A serine on an exposed loop of precorrin-2 dehydrogenase from Absicoccus porci lay at the center of the site used by a nanobody (VHH) of 122 residues. Beside that loop ran a helix rich in basic and polar side chains. All structures and effects on binding described here were computational predictions, not measurements.

The target sequence, possibly a single domain of the enzyme, was: MSYFSLMIDLDQKQVLIIGGQKTALRKAHQLKQFGADIHIISETICDQLRSYPYEIRSVKPSDICSRYDLIIAATNQREVNAWIAQMCKQERILVNVVDDPALCTFIFPAILKQDDVIVGIS

The starting nanobody was: QVQLVESGGGLVQAGASLRLSCAASGSILSDRTATMGWYRQAPGKQRELVAAINAADDYANYADSVKGRFTISRDRAKNMVYLQMNSLKPEDTAVYYCNFFRLIGDDDEESWGQGTQVTVSS

Here is the predicted structure of the unmutated complex.
Amino acid sequence: MSYFSLMIDLDQKQVLIIGGQKTALRKAHQLKQFGADIHIISETICDQLRSYPYEIRSVKPSDICSRYDLIIAATNQREVNAWIAQMCKQERILVNVVDDPALCTFIFPAILKQDDVIVGIS
Amino acid sequence: QVQLVESGGGLVQAGASLRLSCAASGSILSDRTATMGWYRQAPGKQRELVAAINAADDYANYADSVKGRFTISRDRAKNMVYLQMNSLKPEDTAVYYCNFFRLIGDDDEESWGQGTQVTVSS
């Protein structure tokens, strides 16, 4: 693998999170702090995710489209996550698959933010 | 730890309005990872989410049964969360609870108020 560290301006970037439990919630909150526009699709969602735009349903192929800058696959079904990652690679969309680094095309560092200084640690 | 105190409940006739208030004690840890909400529990039923609001941008969502009638809002300066309840129905009769939730690293913090009774007579 050949990861390179980049700082991305997330303000108003469109992020799809597929998943509805605490892992999805953590990603949603993390990205929202940097101004991302979060949309949630999942068959079930925890109550705390109801403070985001969401749809309660299964993900479908048309959801994996270039209107999203980033996609997070955070379901508890490895086959679904793998399928999402495959579609993202075909559509040239950056994807993070929670708990499956082999399927990711970007990863989350630990973030330290104080005032205007942002430090990522991986 | 955030302490929450609800007020504004009471006995009203169907069709009336009430405004519930939730006062947060101490300093609110007003980061963008917080979700605030109102839940209700009718006798013999499970507690259900009524409305949620995202601390980052005040995005709000509602249970289908109250959509269009209830409005959640907050006043950051006064550390208050409100639930405006219009066109009340007998099925809105419940104890209403204010809830605060946020993520702290790998943990979470959740606080509940003691509740305020709303009774809607036909």

Residues are numbered sequentially along each chain, not by an antibody scheme. In the starting model, the nanobody's CDR2 and nearby framework met the target's D47 to Y54 stretch, CDR3 lay along the helix from K22 to H29, and CDR1 reached both regions. Each candidate carried one or two swaps in the nanobody and was compared with the running best, initially this starting design.

## Candidate 1: T33S

T33S, in CDR1, left predicted binding essentially unchanged. Threonine had packed against target Q33 and made a backbone hydrogen bond to target H29. Serine, one methyl group smaller, simply rested against H29. The original contacts therefore seemed dispensable, but the swap offered no gain and was not kept.

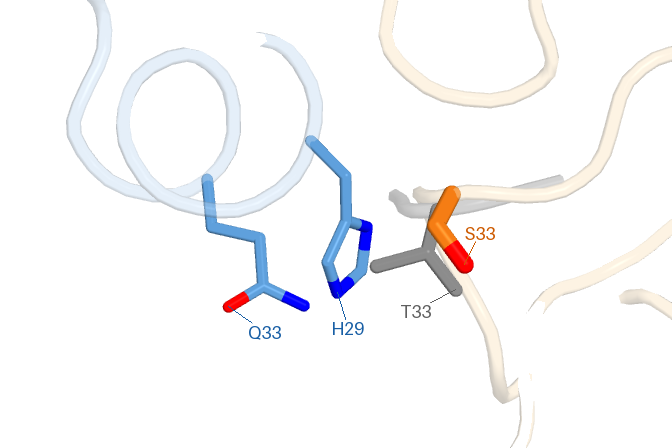
T33S is shown near target H29 and Q33, with the old side chain gray, the new one orange and target residues blue. Here and below, any dashes link polar atoms that lie close in one sampled model; the text counts only contacts that most of the models share.

## Candidate 2: Y59D

Predicted binding was sharply reduced by Y59D in CDR2. The tyrosine had lain across target S51, Y52 and P53, whereas the aspartate variant could not be docked with confidence. A short, charged side chain was probably a poor substitute for a broad ring against tyrosine and proline.

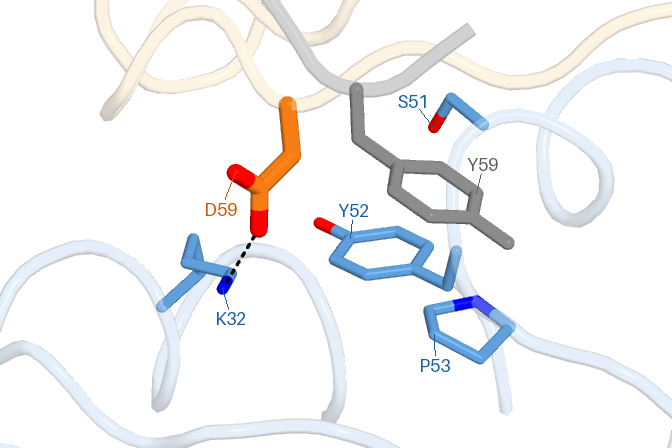
Y59D is shown with target K32, S51, Y52 and P53.

## Candidate 3: T35K + Y59L

T35K + Y59L was predicted to destabilize the complex severely, and no reliable binding mode emerged. Long, charged lysine replaced the CDR1 threonine that had hydrogen-bonded to target S51, while leucine replaced the CDR2 ring on the same target loop. Either swap could have been responsible.

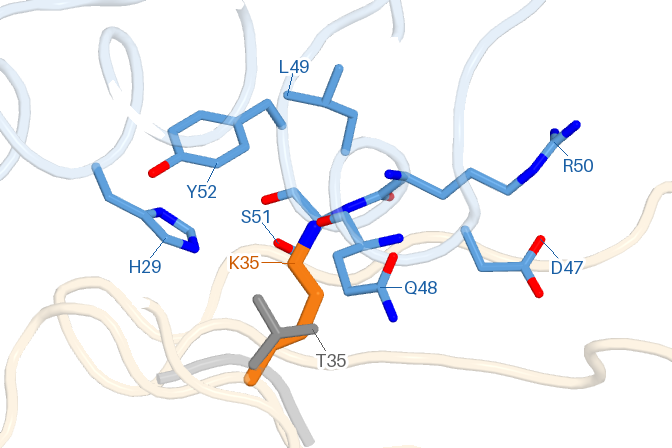
T35K is shown near target H29 and D47 to Y52, with the variant laid onto the earlier pose.

## Candidate 4: A52Y

A52Y, in CDR2, reduced predicted binding. Alanine had fitted against target S51, but tyrosine reached to target D47 and Q48 instead. Hydrogen bonds from nanobody T35 to target S51 and from nanobody N61 to the target Y52 backbone disappeared, suggesting that the added bulk disturbed the neighboring fit.

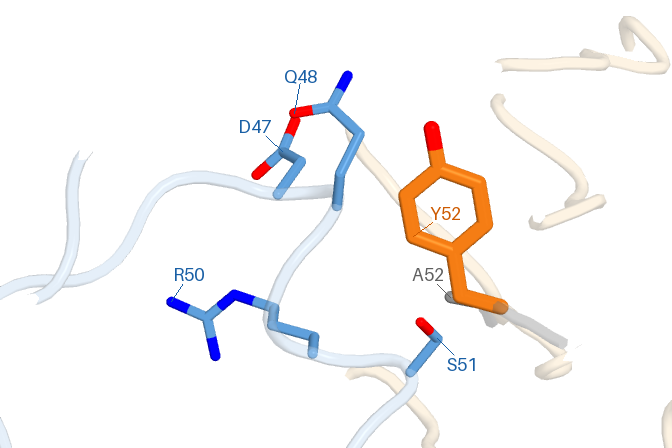
A52Y is shown with target D47, Q48, R50 and S51.

## Candidate 5: D108S

With D108S in CDR3, predicted binding stayed about the same. Aspartate had formed a salt bridge with target K22, and serine made no lasting contact. Exposed ion pairs compete with water and often contribute little, which may explain the tolerance. The starting design remained the running best.

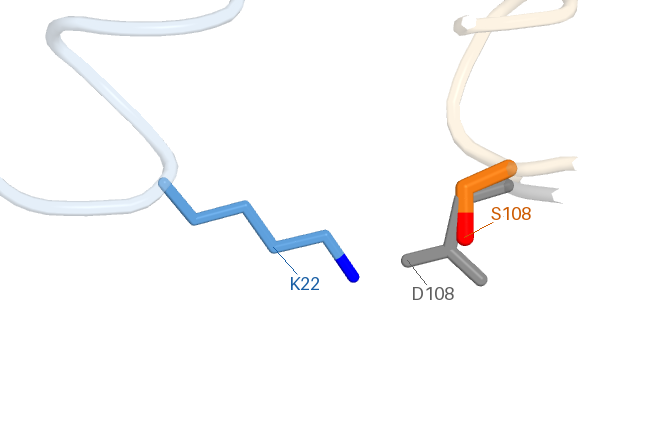
D108S is shown beside target K22.

## Candidate 6: N54Y + A56S

The CDR2 pair N54Y + A56S greatly reduced predicted binding. Asparagine had hydrogen-bonded to both the backbone and side chain of target S51, and alanine had packed against target K32. The variant had no dependable pose. Replacing the compact amide with a large ring was a plausible cause, although the swaps were not tested separately.

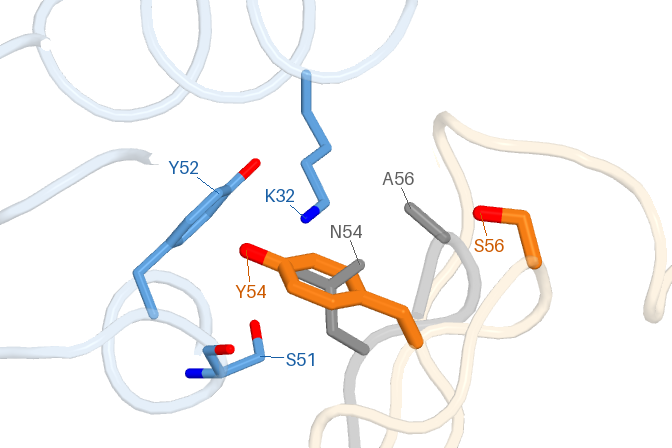
N54Y + A56S is shown with target K32, S51 and Y52.

## Candidate 7: T33G

T33G was predicted to stabilize the complex. Glycine only grazed target H29 and Q33, where threonine had made direct contacts, but gains appeared elsewhere. Nanobody T35 hydrogen-bonded to the target Q48 backbone, and nanobody A52 packed against target R50. Since serine had been neutral, removing the side chain altogether may have let CDR1 settle more favorably. This became the running best.

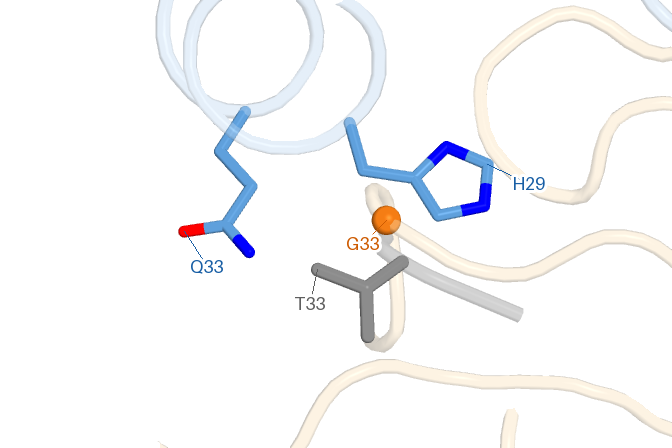
T33G is shown with target H29 and Q33.

## Candidate 8: T35V

T35V made little difference to predicted binding. Valine, shaped like threonine but lacking its hydroxyl, still packed against target Q48 and S51 without hydrogen-bonding to either. Nanobody L103 gained contact with target L25, while nanobody R32 and A52 lost some packing. Size apparently mattered more here than the hydroxyl. Threonine was retained.

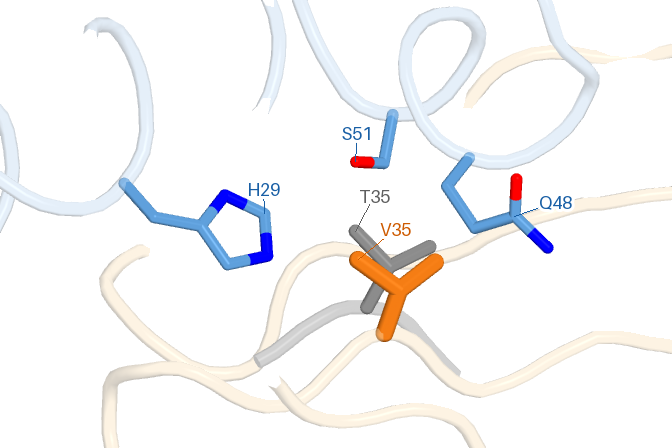
T35V is shown with target H29, Q48 and S51.

## Candidate 9: Y59V

Y59V was predicted to destabilize the complex strongly. Tyrosine had covered target Y52 and P53 in the running best, and with valine no trustworthy pose was found. Together with the aspartate and leucine variants, this suggested that the patch needed a large, flat ring and that hydrophobicity alone was insufficient.

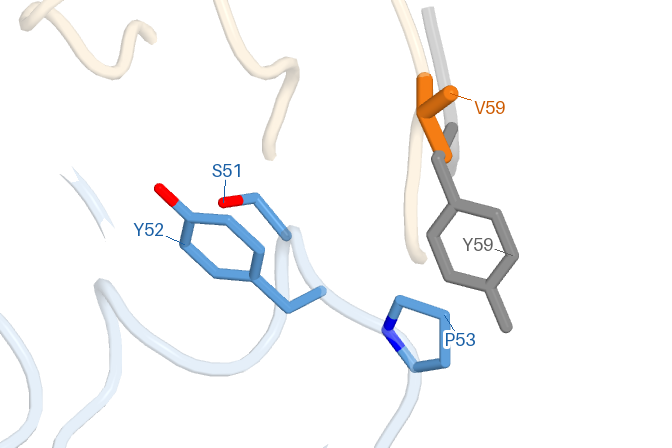
Y59V is shown with target S51, Y52 and P53.

## Candidate 10: F101Y

Predicted binding improved with F101Y in CDR3. Phenylalanine had packed against target L25 and Q48, and tyrosine kept those contacts while also reaching target H29. Its hydroxyl may have suited this partly polar surface, although no new hydrogen bond was seen. The swap joined T33G in the running best.

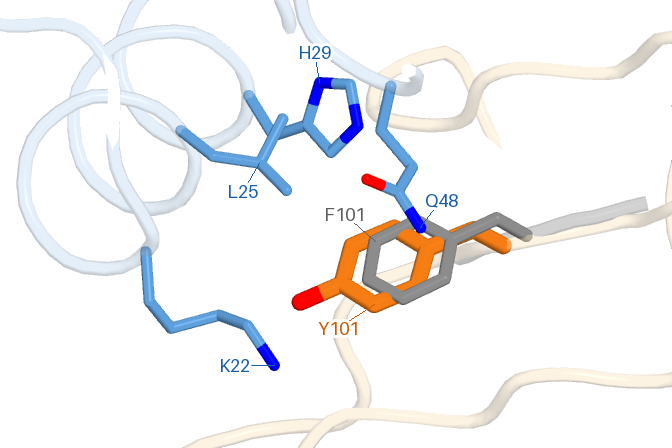
F101Y is shown with target K22, L25, H29 and Q48.

## Candidate 11: D57T + L103S

D57T + L103S caused a large reduction in predicted binding, and the nanobody shifted on the target. In CDR2, a salt bridge to target K32 gave way to a hydrogen bond with target E55. In CDR3, leucine had covered target R26, H29 and Q30, but serine ended up against target Y52. Nanobody T35 also lost its hold on target Q48. Weakening both attachments to the helix probably allowed the slide, though their separate roles remained unknown.

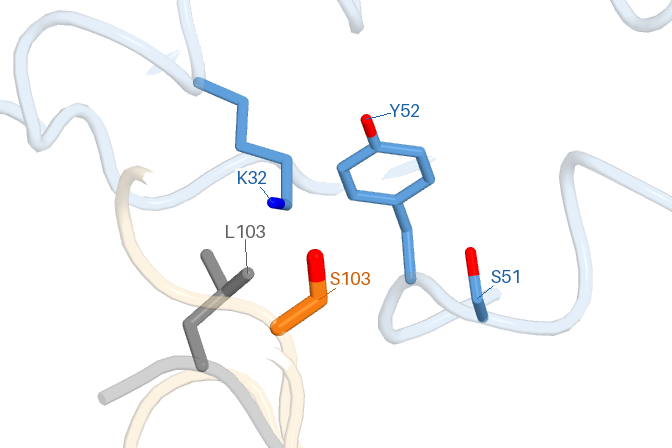
L103S is shown near target K32, S51 and Y52, with the old binder laid onto the new pose.

## Candidate 12: N54H + E110K

For N54H + E110K, predicted binding was much reduced. Histidine preserved the asparagine's hydrogen bonds to target S51 and added packing against target K32 and Y52. In CDR3, glutamate had hydrogen-bonded to target Q48, which lysine hardly reached. Nanobody T35 lost Q48 as well. The larger ring or the reversed charge could have been at fault, and keeping the bonds to S51 was evidently not enough.

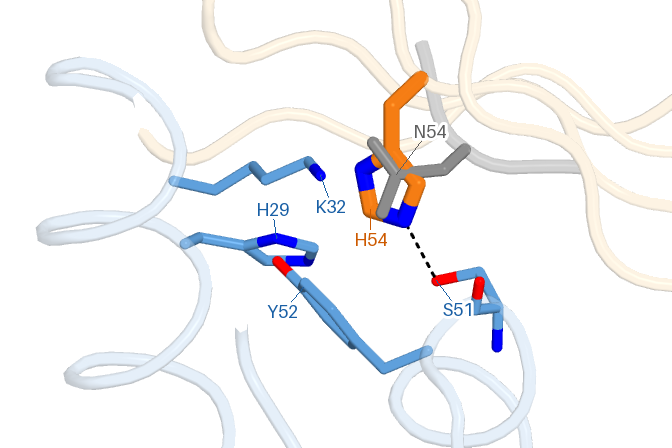
N54H is shown with target H29, K32, S51 and Y52.

## Candidate 13: A34G + L103Y

A34G + L103Y improved predicted binding. Position 34 in CDR1 only brushed target H29, before and after. Tyrosine 103 retained leucine's packing on target R26, H29 and Q30 and added a backbone hydrogen bond with target Q33, while nanobody D108 gained a salt bridge to target R26. An aromatic ring suits arginine and histidine surfaces, but glycine might also have helped by loosening CDR1. Both swaps entered the running best.

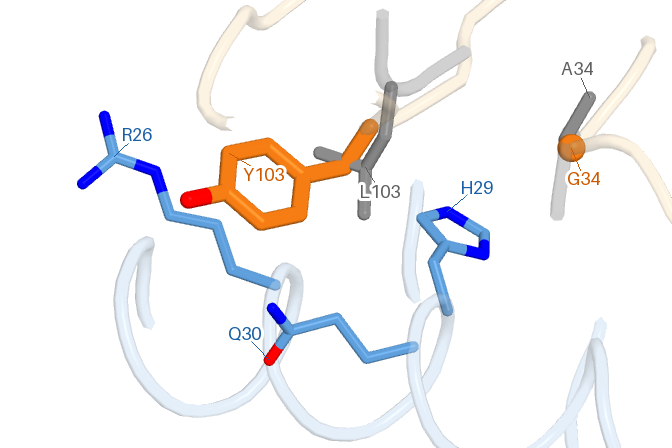
A34G + L103Y is shown with target R26, H29 and Q30.

## Candidate 14: E110R

E110R was predicted to destabilize the complex severely. Glutamate had hydrogen-bonded to target Q48, whereas arginine left the nanobody without a credible pose. As with the earlier lysine, a positive charge near the basic target helix may have been repelled, adding to the cost of the lost bond.

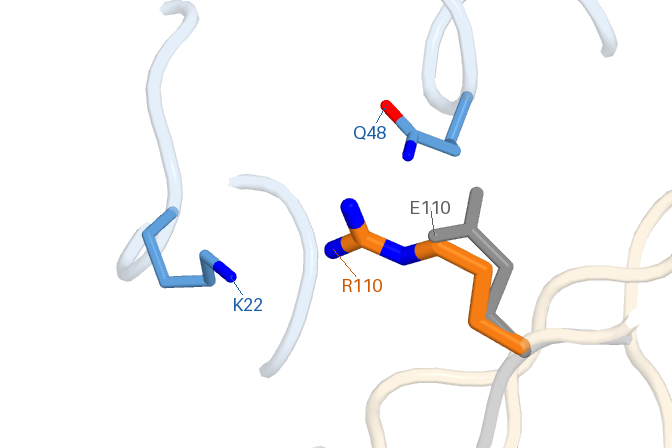
E110R is shown near target K22 and Q48, with the variant laid onto the earlier pose.

## Candidate 15: D108E

Predicted binding was effectively unchanged by D108E. The longer acid paired with target K22 instead of R26. Nanobody Y103 traded target Q30 for L25, and nanobody E110 lost its bond to target Q48. Like the serine variant, this suggested a permissive position. Aspartate stayed.

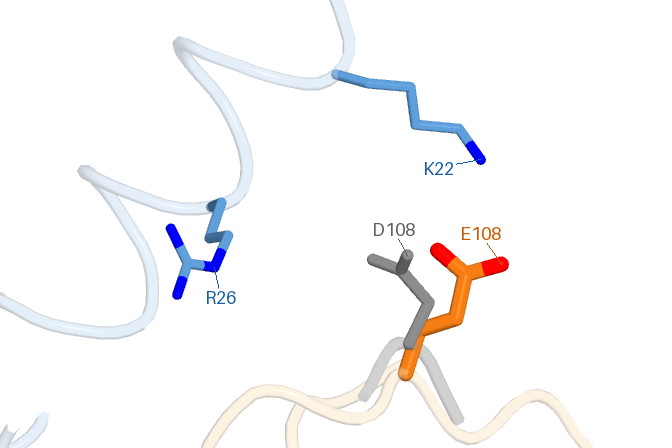
D108E is shown with target K22 and R26.

## Candidate 16: Y101G

Y101G left predicted binding about level. The ring's packing on target L25, H29 and Q48 largely vanished, and nanobody N54 and N61 each lost a hydrogen bond. However, nanobody T35 bonded to target H29, nanobody N99 bonded to target Q48, and nanobody Y103 reached target L25. These neighbors may have compensated, so the earlier gain from tyrosine did not make it indispensable. The swap was not adopted.

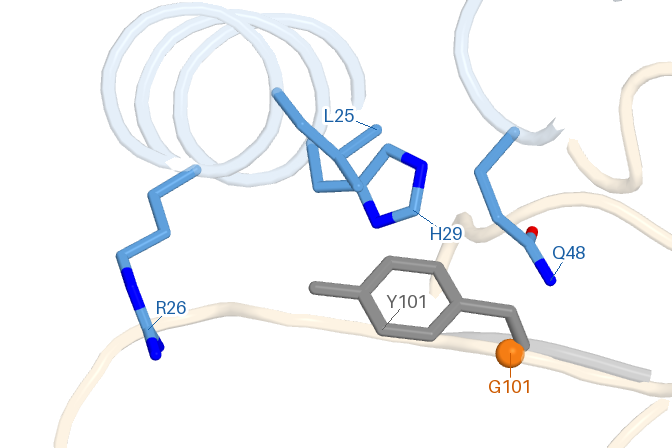
Y101G is shown with target L25, R26, H29 and Q48.

## Candidate 17: A52L

A52L was predicted to destabilize the complex. Alanine had packed against target R50 and S51, while leucine touched R50 and Q48. Although nanobody T35 gained a bond to target H29, framework L49 lost target R50, and nanobody N61 lost its bond to the target Y52 backbone. As with tyrosine, the space seemed too tight.

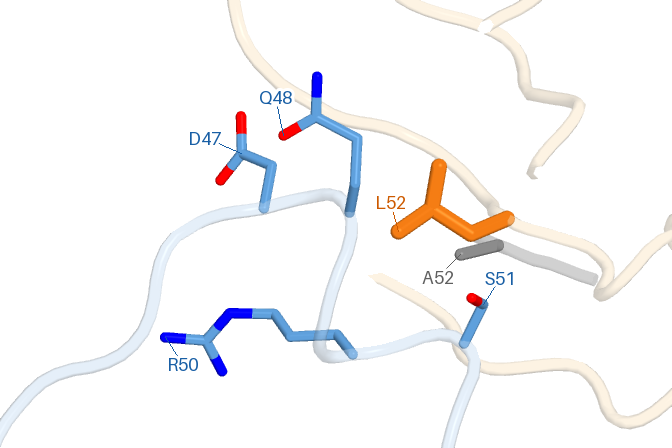
A52L is shown with target D47, Q48, R50 and S51.

## Candidate 18: T35L

Predicted binding fell steeply with T35L. Leucine packed against target Q48, S51 and Y52 but lacked threonine's hydrogen bonds, and nanobody N54 and N61 also lost bonds to the target loop. Because valine had been tolerated without a hydroxyl, leucine's extra length was the likelier problem.

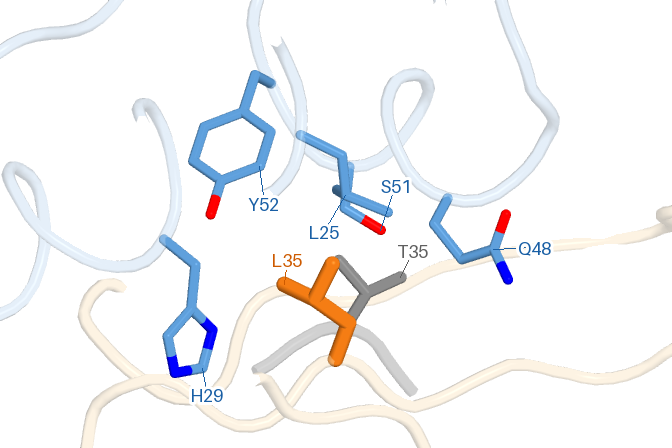
T35L is shown with target L25, H29, Q48, S51 and Y52.

## The resulting design

The overall best was candidate 13, which carried T33G + A34G + F101Y + L103Y. Its interface was modelled with confidence, and its predicted binding was greatly improved over the start.

Its sequence was: QVQLVESGGGLVQAGASLRLSCAASGSILSDRGGTMGWYRQAPGKQRELVAAINAADDYANYADSVKGRFTISRDRAKNMVYLQMNSLKPEDTAVYYCNFYRYIGDDDEESWGQGTQVTVSS

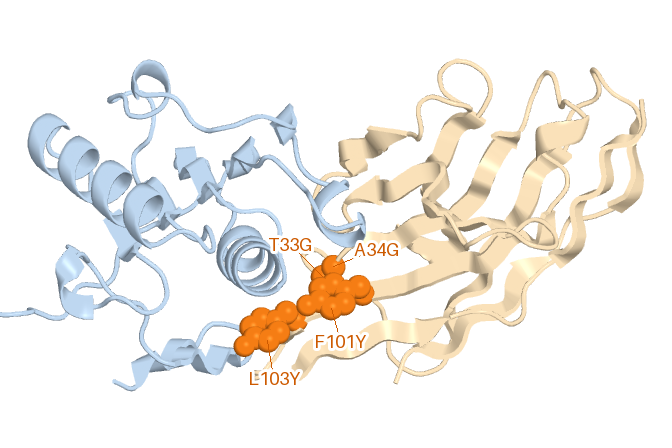
The final complex is shown with the target pale blue, the nanobody pale orange and the side chains that differ from the start as orange spheres.

## What the target favored

Around target S51, the predictions favored a close fit of compact nanobody side chains: threonine or valine at 35, alanine at 52 and probably asparagine at 54, whose replacements were tested only in pairs. Tyrosine 59 covered target Y52 and P53, and N61, never varied, bonded to the adjacent target backbone.

Along the target helix, the predictions favored glycine at nanobody position 33 and tyrosine at 103, the latter together with glycine at 34. Tyrosine was preferred to phenylalanine at 101, although glycine did about as well in the later design. Glutamate was favored at 110, near target Q48, and the best design kept D57 opposite target K32, while position 108 tolerated serine or either acid. The changes to avoid were added bulk at 35 or 52, loss of the ring at 59 and positive charge at 110.